Fitting an antibody to a Cryptosporangium DUF6314 domain-containing protein

This site on a DUF6314 domain-containing protein from Cryptosporangium posed a problem of mixed charge. Its strands and loops carry many arginines, interspersed with acidic and aliphatic residues, and covering charged groups costs them their contact with water.

Target sequence: MNPYDLVGEWELARRVVDQATGVHGRVSGDLRVSAETEGLVFAESGVLLWEGHRLPVSRVSRLRSVDGEWWMLFEDGRPFHPWRPGVPVVHPCGADTYDGLVDVDQDGRRMRTLWDVHGPAKSQRLITRFTRRGGFRQIG

Starting antibody Fv: VH: EVQLVQSGAEVKKPGSSVKVSCKASGYTFTDHYMHWVRQAPGQGLEWIGEIDPEDGGTKYNQKFKDRATLTVDKSTSTAYMELSSLRSEDTAVYYCARDLDPTDPGGLVVWGQGTLVTVSS VL: DIQMTQSPSSVSASVGDRVTITCKASQSIYDELAWYQQKPGKSPKLLIYKADGRQSGVPSRFSDSGSGTDFTLTISSLQPEDFATYFCQQDVNFTLTFGGGTKVEIK

Structure prediction before any mutation:
Amino acid sequence: MNPYDLVGEWELARRVVDQATGVHGRVSGDLRVSAETEGLVFAESGVLLWEGHRLPVSRVSRLRSVDGEWWMLFEDGRPFHPWRPGVPVVHPCGADTYDGLVDVDQDGRRMRTLWDVHGPAKSQRLITRFTRRGGFRQIG
Amino acid sequence: EVQLVQSGAEVKKPGSSVKVSCKASGYTFTDHYMHWVRQAPGQGLEWIGEIDPEDGGTKYNQKFKDRATLTVDKSTSTAYMELSSLRSEDTAVYYCARDLDPTDPGGLVVWGQGTLVTVSS
Amino acid sequence: DIQMTQSPSSVSASVGDRVTITCKASQSIYDELAWYQQKPGKSPKLLIYKADGRQSGVPSRFSDSGSGTDFTLTISSLQPEDFATYFCQQDVNFTLTFGGGTKVEIK
């Protein structure tokens, strides 16, 4: 799968579970994947519904080829994780550890991410589902 | 009521082909992937593949890639699985099954009644 | 490829027993696991898709635990209708692999 095949508009649905308390949050929104000179920009936006509260949320990430391997980076360019669909990855973040899995369907119509966040004071699970809007397919 | 209704049992000779149908009702046919799973007598479940009814795109278990063909007819809301070059070990019950959500293929929430295919020499 | 090893292959139990079925993946599948029940002559029935929890109408005596590679289905107090074969199934990268099954039989 060529990462540039992901360019386009996606529907986003995320579940956030606090595993210690059992509290659930949900995000509904959009992902826009756009090409730029050195890779891709992943722009997420949506609304978090958590215990009756509605909070706007957004995130920008960048996918770049670094020394022949694709990496997901934070907006500021710090590395987050290697891009290895179907293979578990780990991101240490201070006292916390993020254990993740990215699934990308070979036809570029479905993506799913799973993140388990473990730290001294938290245990969270994030499950995000992406569905390409309108069946649109774009060659970058 | 969501239902998947499959064609009847078949008896086939080795080397021939079989085509099993699966008619869907009670939901928008193109909103979900259709999967095919088989079960030999007294054995476990084996995934054959999936098809997206929207555009006919398929994915196969590598074991079956050269012999299985999945198709759909959107006008009749019917999915088909054809298996060629049949051998005695292909004797099994063949199921169609619908996903829970396109991004959750392991959530096979609706199953057809199964179609027994017997391959005898 | 991800292999799913399910154990035991069978168990003899009485009504009221606690039954534990295990499923081990050859690599982490996180929460991308489903459990199915199949009675003789019937189609499989989805009990739990771990990411979403128990399906509607599935009794609370069915529970699952684990993450990553080691998973457990527990029936806390076995009922007459629970004698069946149980399968786990992974769906990482939108491909499906089933465990070999566990037959729960009347002692």
């Amino acid at each position: 799968m060529n990462p540039y095949d992901l360019v386009g508009e996606w529907e986003l649905a995320r579940r956030v579970v606090d595993q210690a308390t059992g509290v659930h949050g949900r995000v509904s929104g959009d992902l826009r994947v756009s090409a730029e000179t050195e890779g891709l920009v992943f722009a997420e936006s949506g609304v978090l519904l958590w215990e009756g509260h509605r909070l706007p949320v957004s995130r920008v990430s960048r996918l770049r080829s670094v020394d022949g391997e694709w990496w997901m980076l934070f907006e500021d360019g710090r590395p987050f994780h290697p891009w290895r669909p179907g293979v578990p990855v780990v991101h240490p973040c201070g006292a916390d550890t993020y254990d993740g899995l990215v699934d990308v369907d070979q036809d570029g119509r479905r993506m799913r991410t799973l993140w388990d966040v473990h730290g001294p004071a938290k245990s969270q699970r994030l499950i995000t589902r992406f569905t390409r809007r309108g069946g649109f397919r774009q060659i970058g | 009521e969501v239902q998947l209704v499959q064609s009847g049992a078949e008896v086939k000779k080795p080397g021939s082909s079989v085509k099993v149908s699966c008619k869907a009702s009670g939901y928008t046919f193109t909103d979900h992937y259709m999967h095919w799973v088989r079960q030999a007598p007294g054995q476990g479940l084996e995934w054959i593949g999936e098809i997206d009814p929207e555009d006919g795109g398929t994915k196969y278990n590598q074991k079956f890639k050269d012999r299985a063909t999945l198709t759909v007819d959107k006008s009749t809301s019917t999915a088909y699985m054809e298996l060629s070059s049949l051998r005695s070990e292909d004797t099994a019950v063949y199921y169609c099954a619908r996903d829970l959500d396109p991004t959750d293929p392991g959530g096979l929430v609706v199953w057809g009644q199964g179609t027994l295919v017997t391959v005898s020499s | 490829d991800i292999q799913m090893t399910q154990s035991p292959s069978s168990v003899s139990a009485s009504v009221g027993d606690r039954v534990t079925i295990t499923c081990k993946a050859s690599q982490s599948i996180y929460d991308e696991l489903a459990w199915y029940q199949q009675k003789p002559g019937k189609s499989p029935k989805l009990l739990i898709y771990k990411a979403d929890g128990r399906q509607s109408g599935v009794p609370s005596r069915f529970s699952d635990s684990g993450s990553g590679t080691d998973f457990t289905l527990t029936i806390s107090s076995l009922q007459p209708e629970d004698f069946a074969t149980y399968f786990c199934q992974q769906d990482v990268n939108f491909t499906l692999t089933f465990g070999g099954g566990t037959k729960v039989e009347i002692k």

Nothing was assayed; all structures and effects on binding were predicted by a model. H: and L: mark the antibody's heavy and light chains, each numbered sequentially, and unprefixed residues belong to the target. Each step was compared with the current lead, initially the starting Fv.

The first step modeled H:Glu50→Asn/L:Val92→Ser, which appeared to impair binding severely. H:Glu50 had formed a salt bridge with Arg110, while L:Val92 had only grazed Asp103 and Arg112. The variant could not be placed reliably, and the two effects could not be separated.

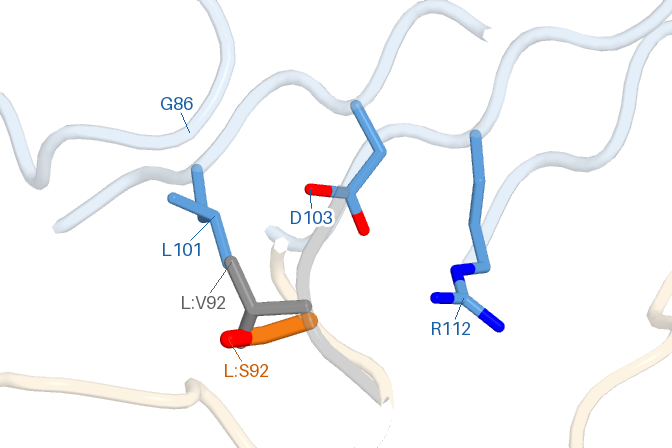
L:Val92→Ser overlaid on the earlier pose, with the old side chain gray, the new one orange, and target residues including Asp103 and Arg112 blue. In every panel, a dashed line is a polar contact in that particular model; the description keeps to bonds found in a majority of the models.

Taken on its own, H:Glu50→Ala was predicted to disfavor binding. Again no dependable pose emerged. Alanine cannot pair with Arg110, which suggested that the salt bridge was worth more than any repulsion between the glutamate and nearby Asp105.

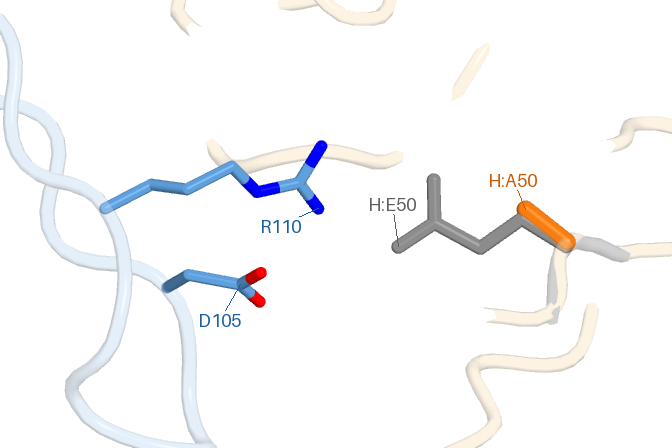
H:Glu50→Ala overlaid on the earlier pose, beside Asp105 and Arg110.

The computed change in binding for H:Asp52→Glu/L:Asp52→Gln/L:Asn93→Arg was negligible, and the lead stood. In a shifted pose, H:Glu52 still paired with Arg109. L:Gln52 gave up the salt bridge to Arg15, while L:Arg93 replaced a backbone hydrogen bond to Asp103 with a salt bridge. Gain and loss may have canceled.

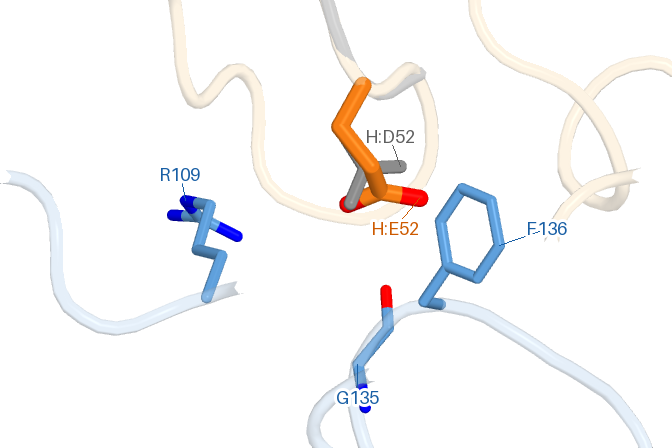
H:Asp52→Glu near Arg109, Gly135 and Phe136, with the old binder overlaid on the new pose.

As a result of L:Asp91→Lys/L:Val92→Leu, predicted affinity was lost. L:Asp91 had held Arg112 through a salt bridge and a backbone hydrogen bond. Afterward the pose moved, and neither new residue kept a lasting contact. Lysine plausibly clashed in charge with the surrounding arginines.

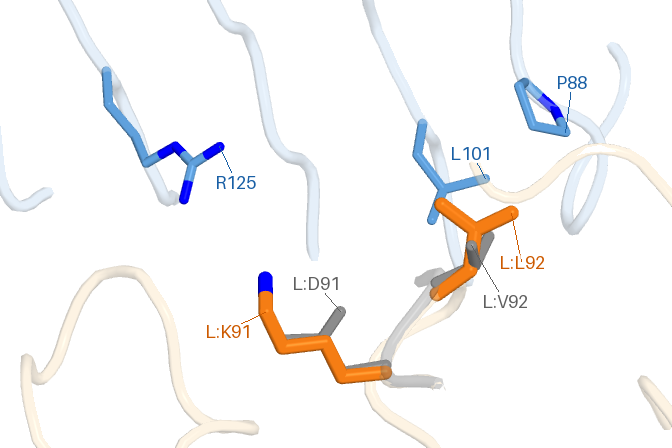
L:Asp91→Lys/L:Val92→Leu with Pro88, Leu101 and Arg125, the old binder overlaid on the new pose.

Modeled next was L:Phe94→Met, and it appeared to weaken binding greatly. The ring had rested against Asp103, Asp105, Arg110 and Met111, whereas methionine yielded no trustworthy pose. A narrow, flexible side chain probably could not replace that broad surface.

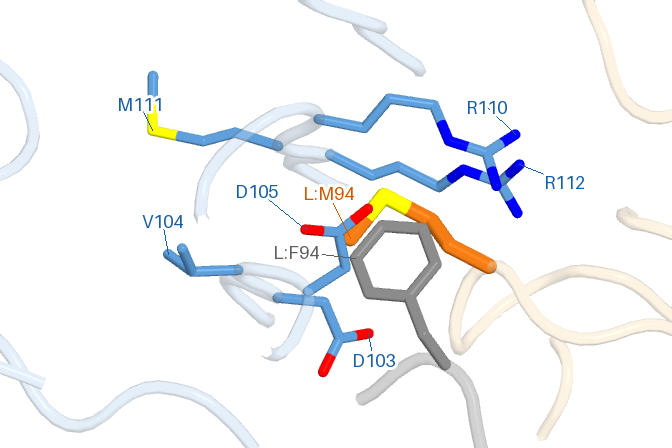
L:Phe94→Met among Asp103, Asp105, Arg110 and Met111.

Taken together, L:Asp52→Glu/L:Val92→Leu were predicted to favor binding, and the variant became the current lead. The longer acid in CDR-L2 kept the salt bridge to Arg15 and added one to Arg26. Leucine packed against Leu101, where valine had hardly touched the target. Extra reach at either position could have been responsible.

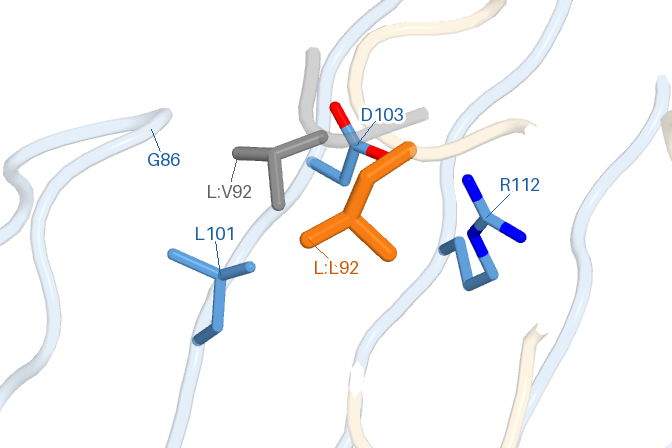
L:Val92→Leu beside Leu101, Asp103 and Arg112.

For L:Leu92→Phe, the computed change in binding was an increase, and the swap was kept. The residue traded contact with Leu101 for packing and a backbone hydrogen bond with Arg112. An aromatic face suits arginine's flat, cationic group, which may explain the gain. Elsewhere, L:Ser67 gained a hydrogen bond to Arg125.

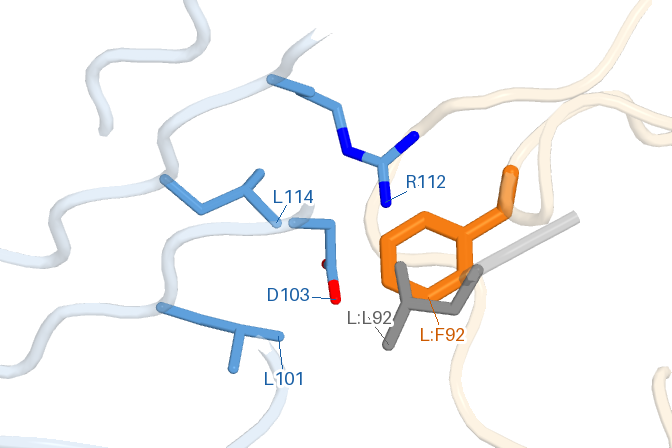
L:Leu92→Phe with Leu101, Asp103, Arg112 and Leu114.

With H:Glu50→Arg/H:Pro102→Ala/H:Asp104→Ile, predicted affinity fell steeply. The swaps removed the acids paired with Arg110 and Arg129, along with a proline lying against Glu11, and no reliable pose remained. Facing Arg110 with another arginine was a likely liability, though it was not tested alone.

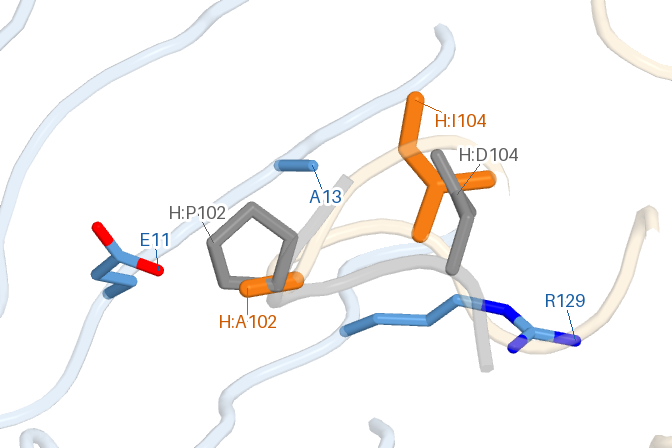
H:Pro102→Ala/H:Asp104→Ile overlaid on the earlier pose, near Glu11, Ala13 and Arg129.

When H:Lys59→Ser/L:Tyr30→Asn/L:Gly53→Asn was modeled, binding appeared badly impaired. H:Lys59 had paired with Asp105, and L:Tyr30 had lain against Leu114 and Arg125. The antibody now sat differently, with H:Ser59 hydrogen-bonded to Arg112 and neither asparagine steadily engaged. Losing the charge pair, the ring or both may have unseated it.

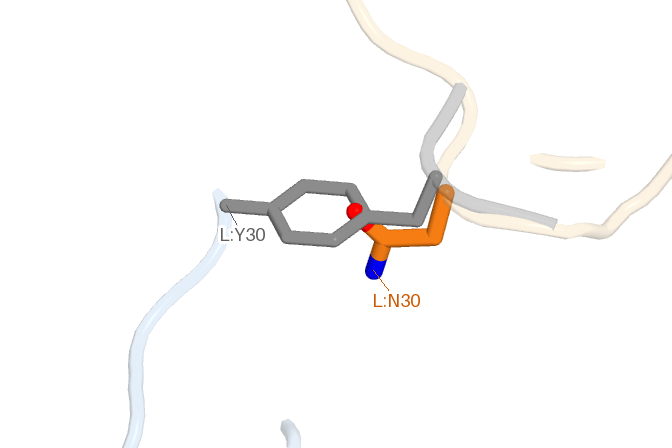
L:Tyr30→Asn, with the old binder overlaid on the new pose and no target residue close enough to draw.

As a set, H:Pro102→Arg/H:Asp104→Asn/H:Pro105→Ala was predicted to favor binding, and all three swaps entered the current lead. Proline at H:102 had offered packing against Glu11 and a backbone hydrogen bond to Thr131. Arginine kept that bond, formed a salt bridge with Glu11, and added hydrogen bonds to Arg110 and the Arg132 backbone. This apparently outweighed the lost H:Asp104 bridge to Arg129 and the reduced contact of H:Ala105 with Arg110.

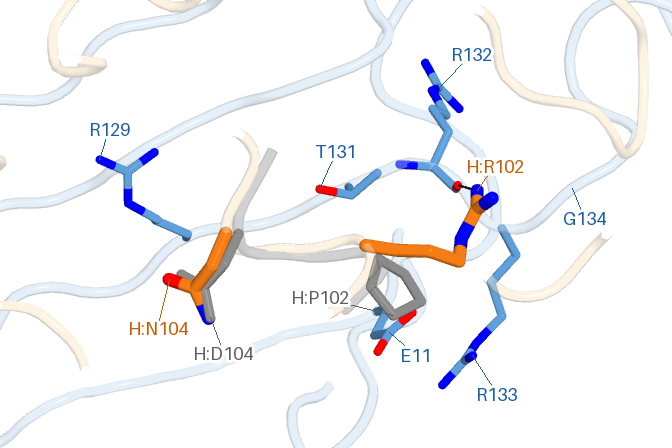
H:Pro102→Arg/H:Asp104→Asn near Glu11, Arg129, Thr131 and Arg132.

The computed change for H:Asp52→Met/L:Asp91→Asn/L:Phe92→Tyr was a decrease in binding. H:Met52 lost the salt bridge to Arg109, and L:Asn91 lost the one to Arg129, that position's partner in the current lead. Tyrosine retained Arg112 and added a hydrogen bond to Asp103, seemingly too little to repay two charge pairs.

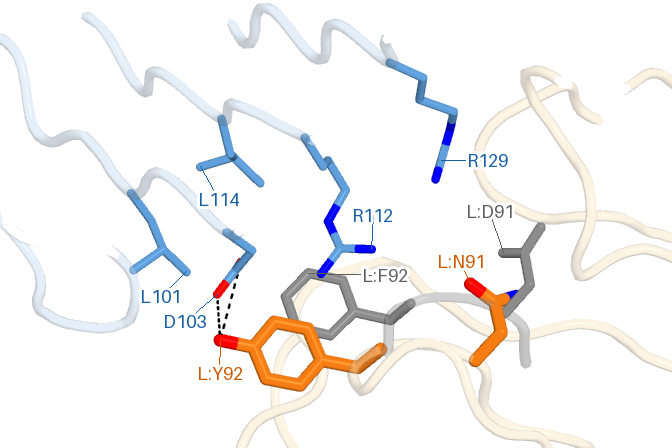
L:Asp91→Asn/L:Phe92→Tyr with Leu101, Asp103, Arg112 and Arg129.

As a result of H:Arg102→Gln, predicted affinity dropped. Glutamine preserved the backbone hydrogen bond to Thr131 but lost the Glu11 salt bridge and the bonds to Arg110 and Arg132. This single swap supported a role for arginine's charge and reach.

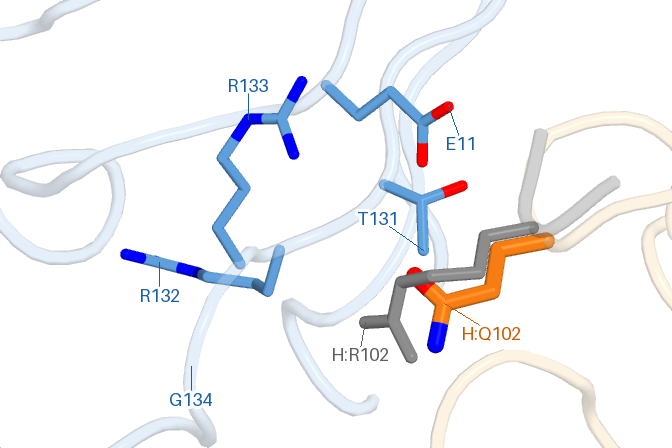
H:Arg102→Gln beside Glu11, Thr131 and Arg132.

The next modeled pair, H:Arg102→Ile/L:Glu52→Asp, appeared to impair binding. Isoleucine kept the backbone bonds to Arg110 and Thr131 but could only pack against Glu11. L:Asp52 retained a backbone bond to Arg26, although its neighbor L:Ala51 lost one. The missing positive charge was again a plausible cause, but the shorter acid may have contributed.

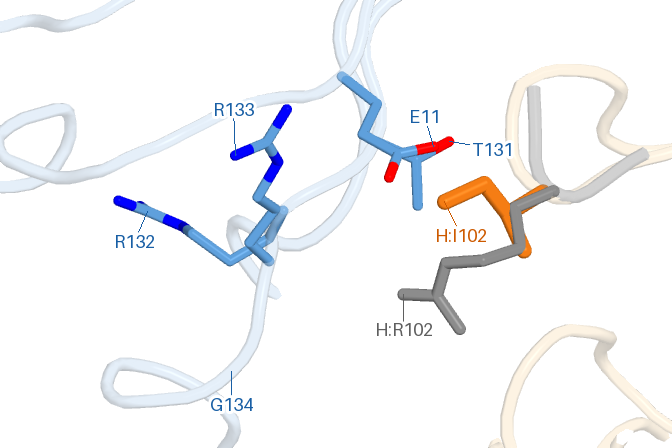
H:Arg102→Ile beside Glu11, Thr131 and Arg132.

In combination, H:Ala105→Pro/L:Ala51→Leu appeared binding-neutral in the model and was not adopted. Proline restored packing against Arg110. Leucine lay against Arg15 and Ile127, its backbone bond moving from Arg26 to Arg15. Meanwhile L:Asp31 and L:Glu32 lost their salt bridges to Arg15, perhaps offsetting the added packing.

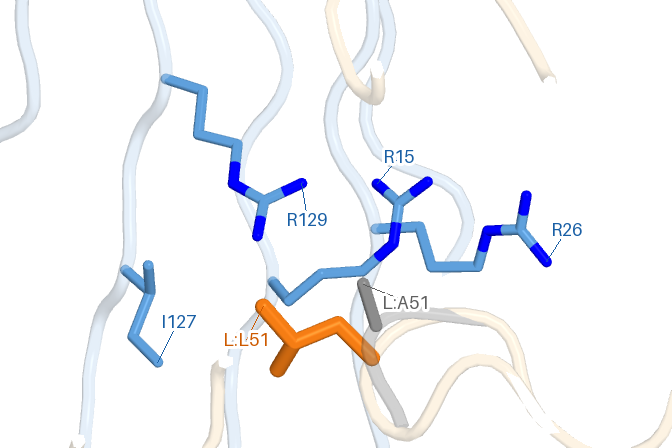
L:Ala51→Leu among Arg15, Arg26, Ile127 and Arg129.

For H:Ala105→Tyr/L:Phe94→Gln, the computed change in binding was a large decrease. Tyrosine reached Arg110 and Arg129, where alanine had only brushed Arg110. Glutamine, however, kept just Asp105 from the ring's broad footprint. As with methionine earlier, the loss of L:Phe94 looked the likelier cause.

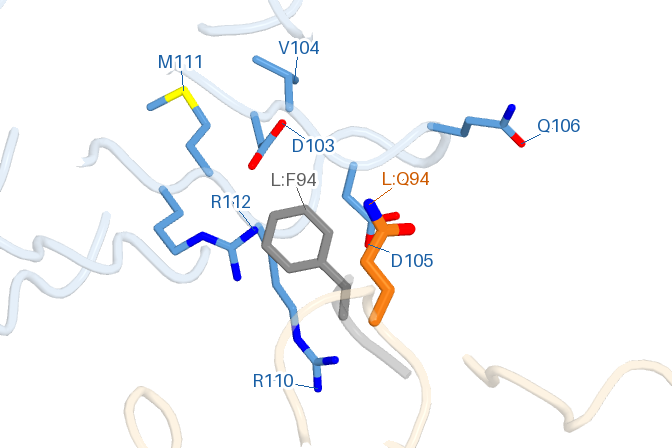
L:Phe94→Gln with Asp103, Asp105, Arg110, Met111 and Arg112.

With H:Asp99→Ser/H:Leu100→Ile/L:Phe92→Val, much predicted affinity was lost. Neither heavy-chain position held the target before or after, and valine kept both kinds of contact with Arg112, so direct contacts explained little. H:Arg102 did lose its links to Glu11 and Arg110, hinting that CDR-H3 had been disturbed from within.

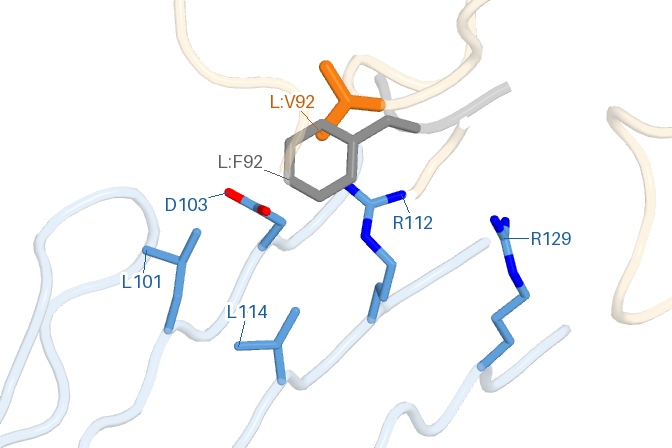
L:Phe92→Val near Leu101, Asp103, Arg112 and Leu114.

Once modeled, L:Tyr30→Arg/L:Phe92→Leu appeared to weaken binding sharply. In a shifted pose, L:Arg30 left Leu114 and paired with Asp116, while L:Leu92 left Arg112 for Leu101 and Asp103. Heavy-chain contacts with Thr131, Gly134 and Arg110 were also lost, so the new salt bridge may have come at the expense of the wider fit.

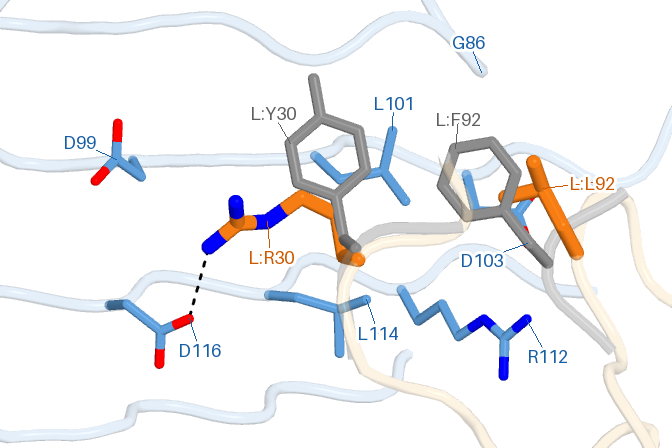
L:Tyr30→Arg/L:Phe92→Leu near Leu101, Arg112, Leu114 and Asp116, with the old binder overlaid on the new pose.

The best design was the lead from the tenth step, carrying H:Pro102→Arg/H:Asp104→Asn/H:Pro105→Ala/L:Asp52→Glu/L:Val92→Phe. It was predicted to bind far better than the starting Fv, with a confidently modeled interface.

Final sequence: VH: EVQLVQSGAEVKKPGSSVKVSCKASGYTFTDHYMHWVRQAPGQGLEWIGEIDPEDGGTKYNQKFKDRATLTVDKSTSTAYMELSSLRSEDTAVYYCARDLDRTNAGGLVVWGQGTLVTVSS VL: DIQMTQSPSSVSASVGDRVTITCKASQSIYDELAWYQQKPGKSPKLLIYKAEGRQSGVPSRFSDSGSGTDFTLTISSLQPEDFATYFCQQDFNFTLTFGGGTKVEIK

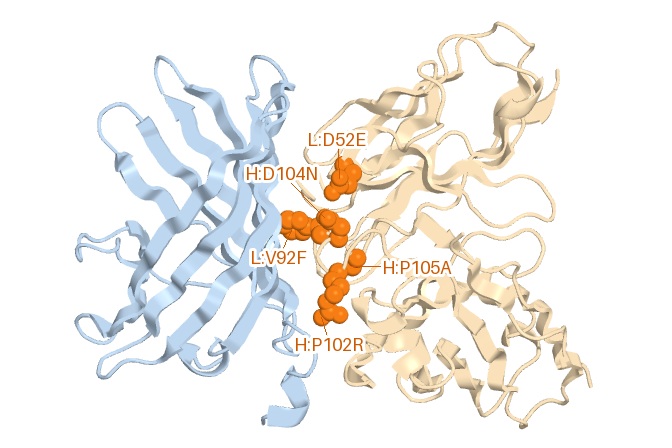
The final complex, with the target pale blue, the antibody pale orange, and side chains that differ from the start as orange spheres.

Overall, the predictions favored acids facing the target's arginines: H:Glu50 at Arg110, H:Asp52 and H:Asp55 at Arg109, and L:Asp31, L:Glu32 and L:Asp91 across Arg15, Arg125 and Arg129. Of these, only H:Glu50 was swapped alone. Positive charge fitted opposite target acids, with H:Arg102 at Glu11 and, on weaker evidence, H:Lys59 at Asp105. Aromatic rings were favored in CDR-L3, with L:Phe92 against Arg112 and L:Phe94 spanning Asp103, Asp105 and Arg110 through Arg112. L:Tyr30 on Leu114 also looked worth keeping, though it only changed alongside other residues.

The predictions argued against replacing those rings with nonaromatic side chains, against neutralizing H:Glu50 or H:Arg102, and against combinations that removed the acid at L:91. They also suggested caution with CDR-H3 residues that made no steady target contact, and offered little reward for a new contact that displaced established ones.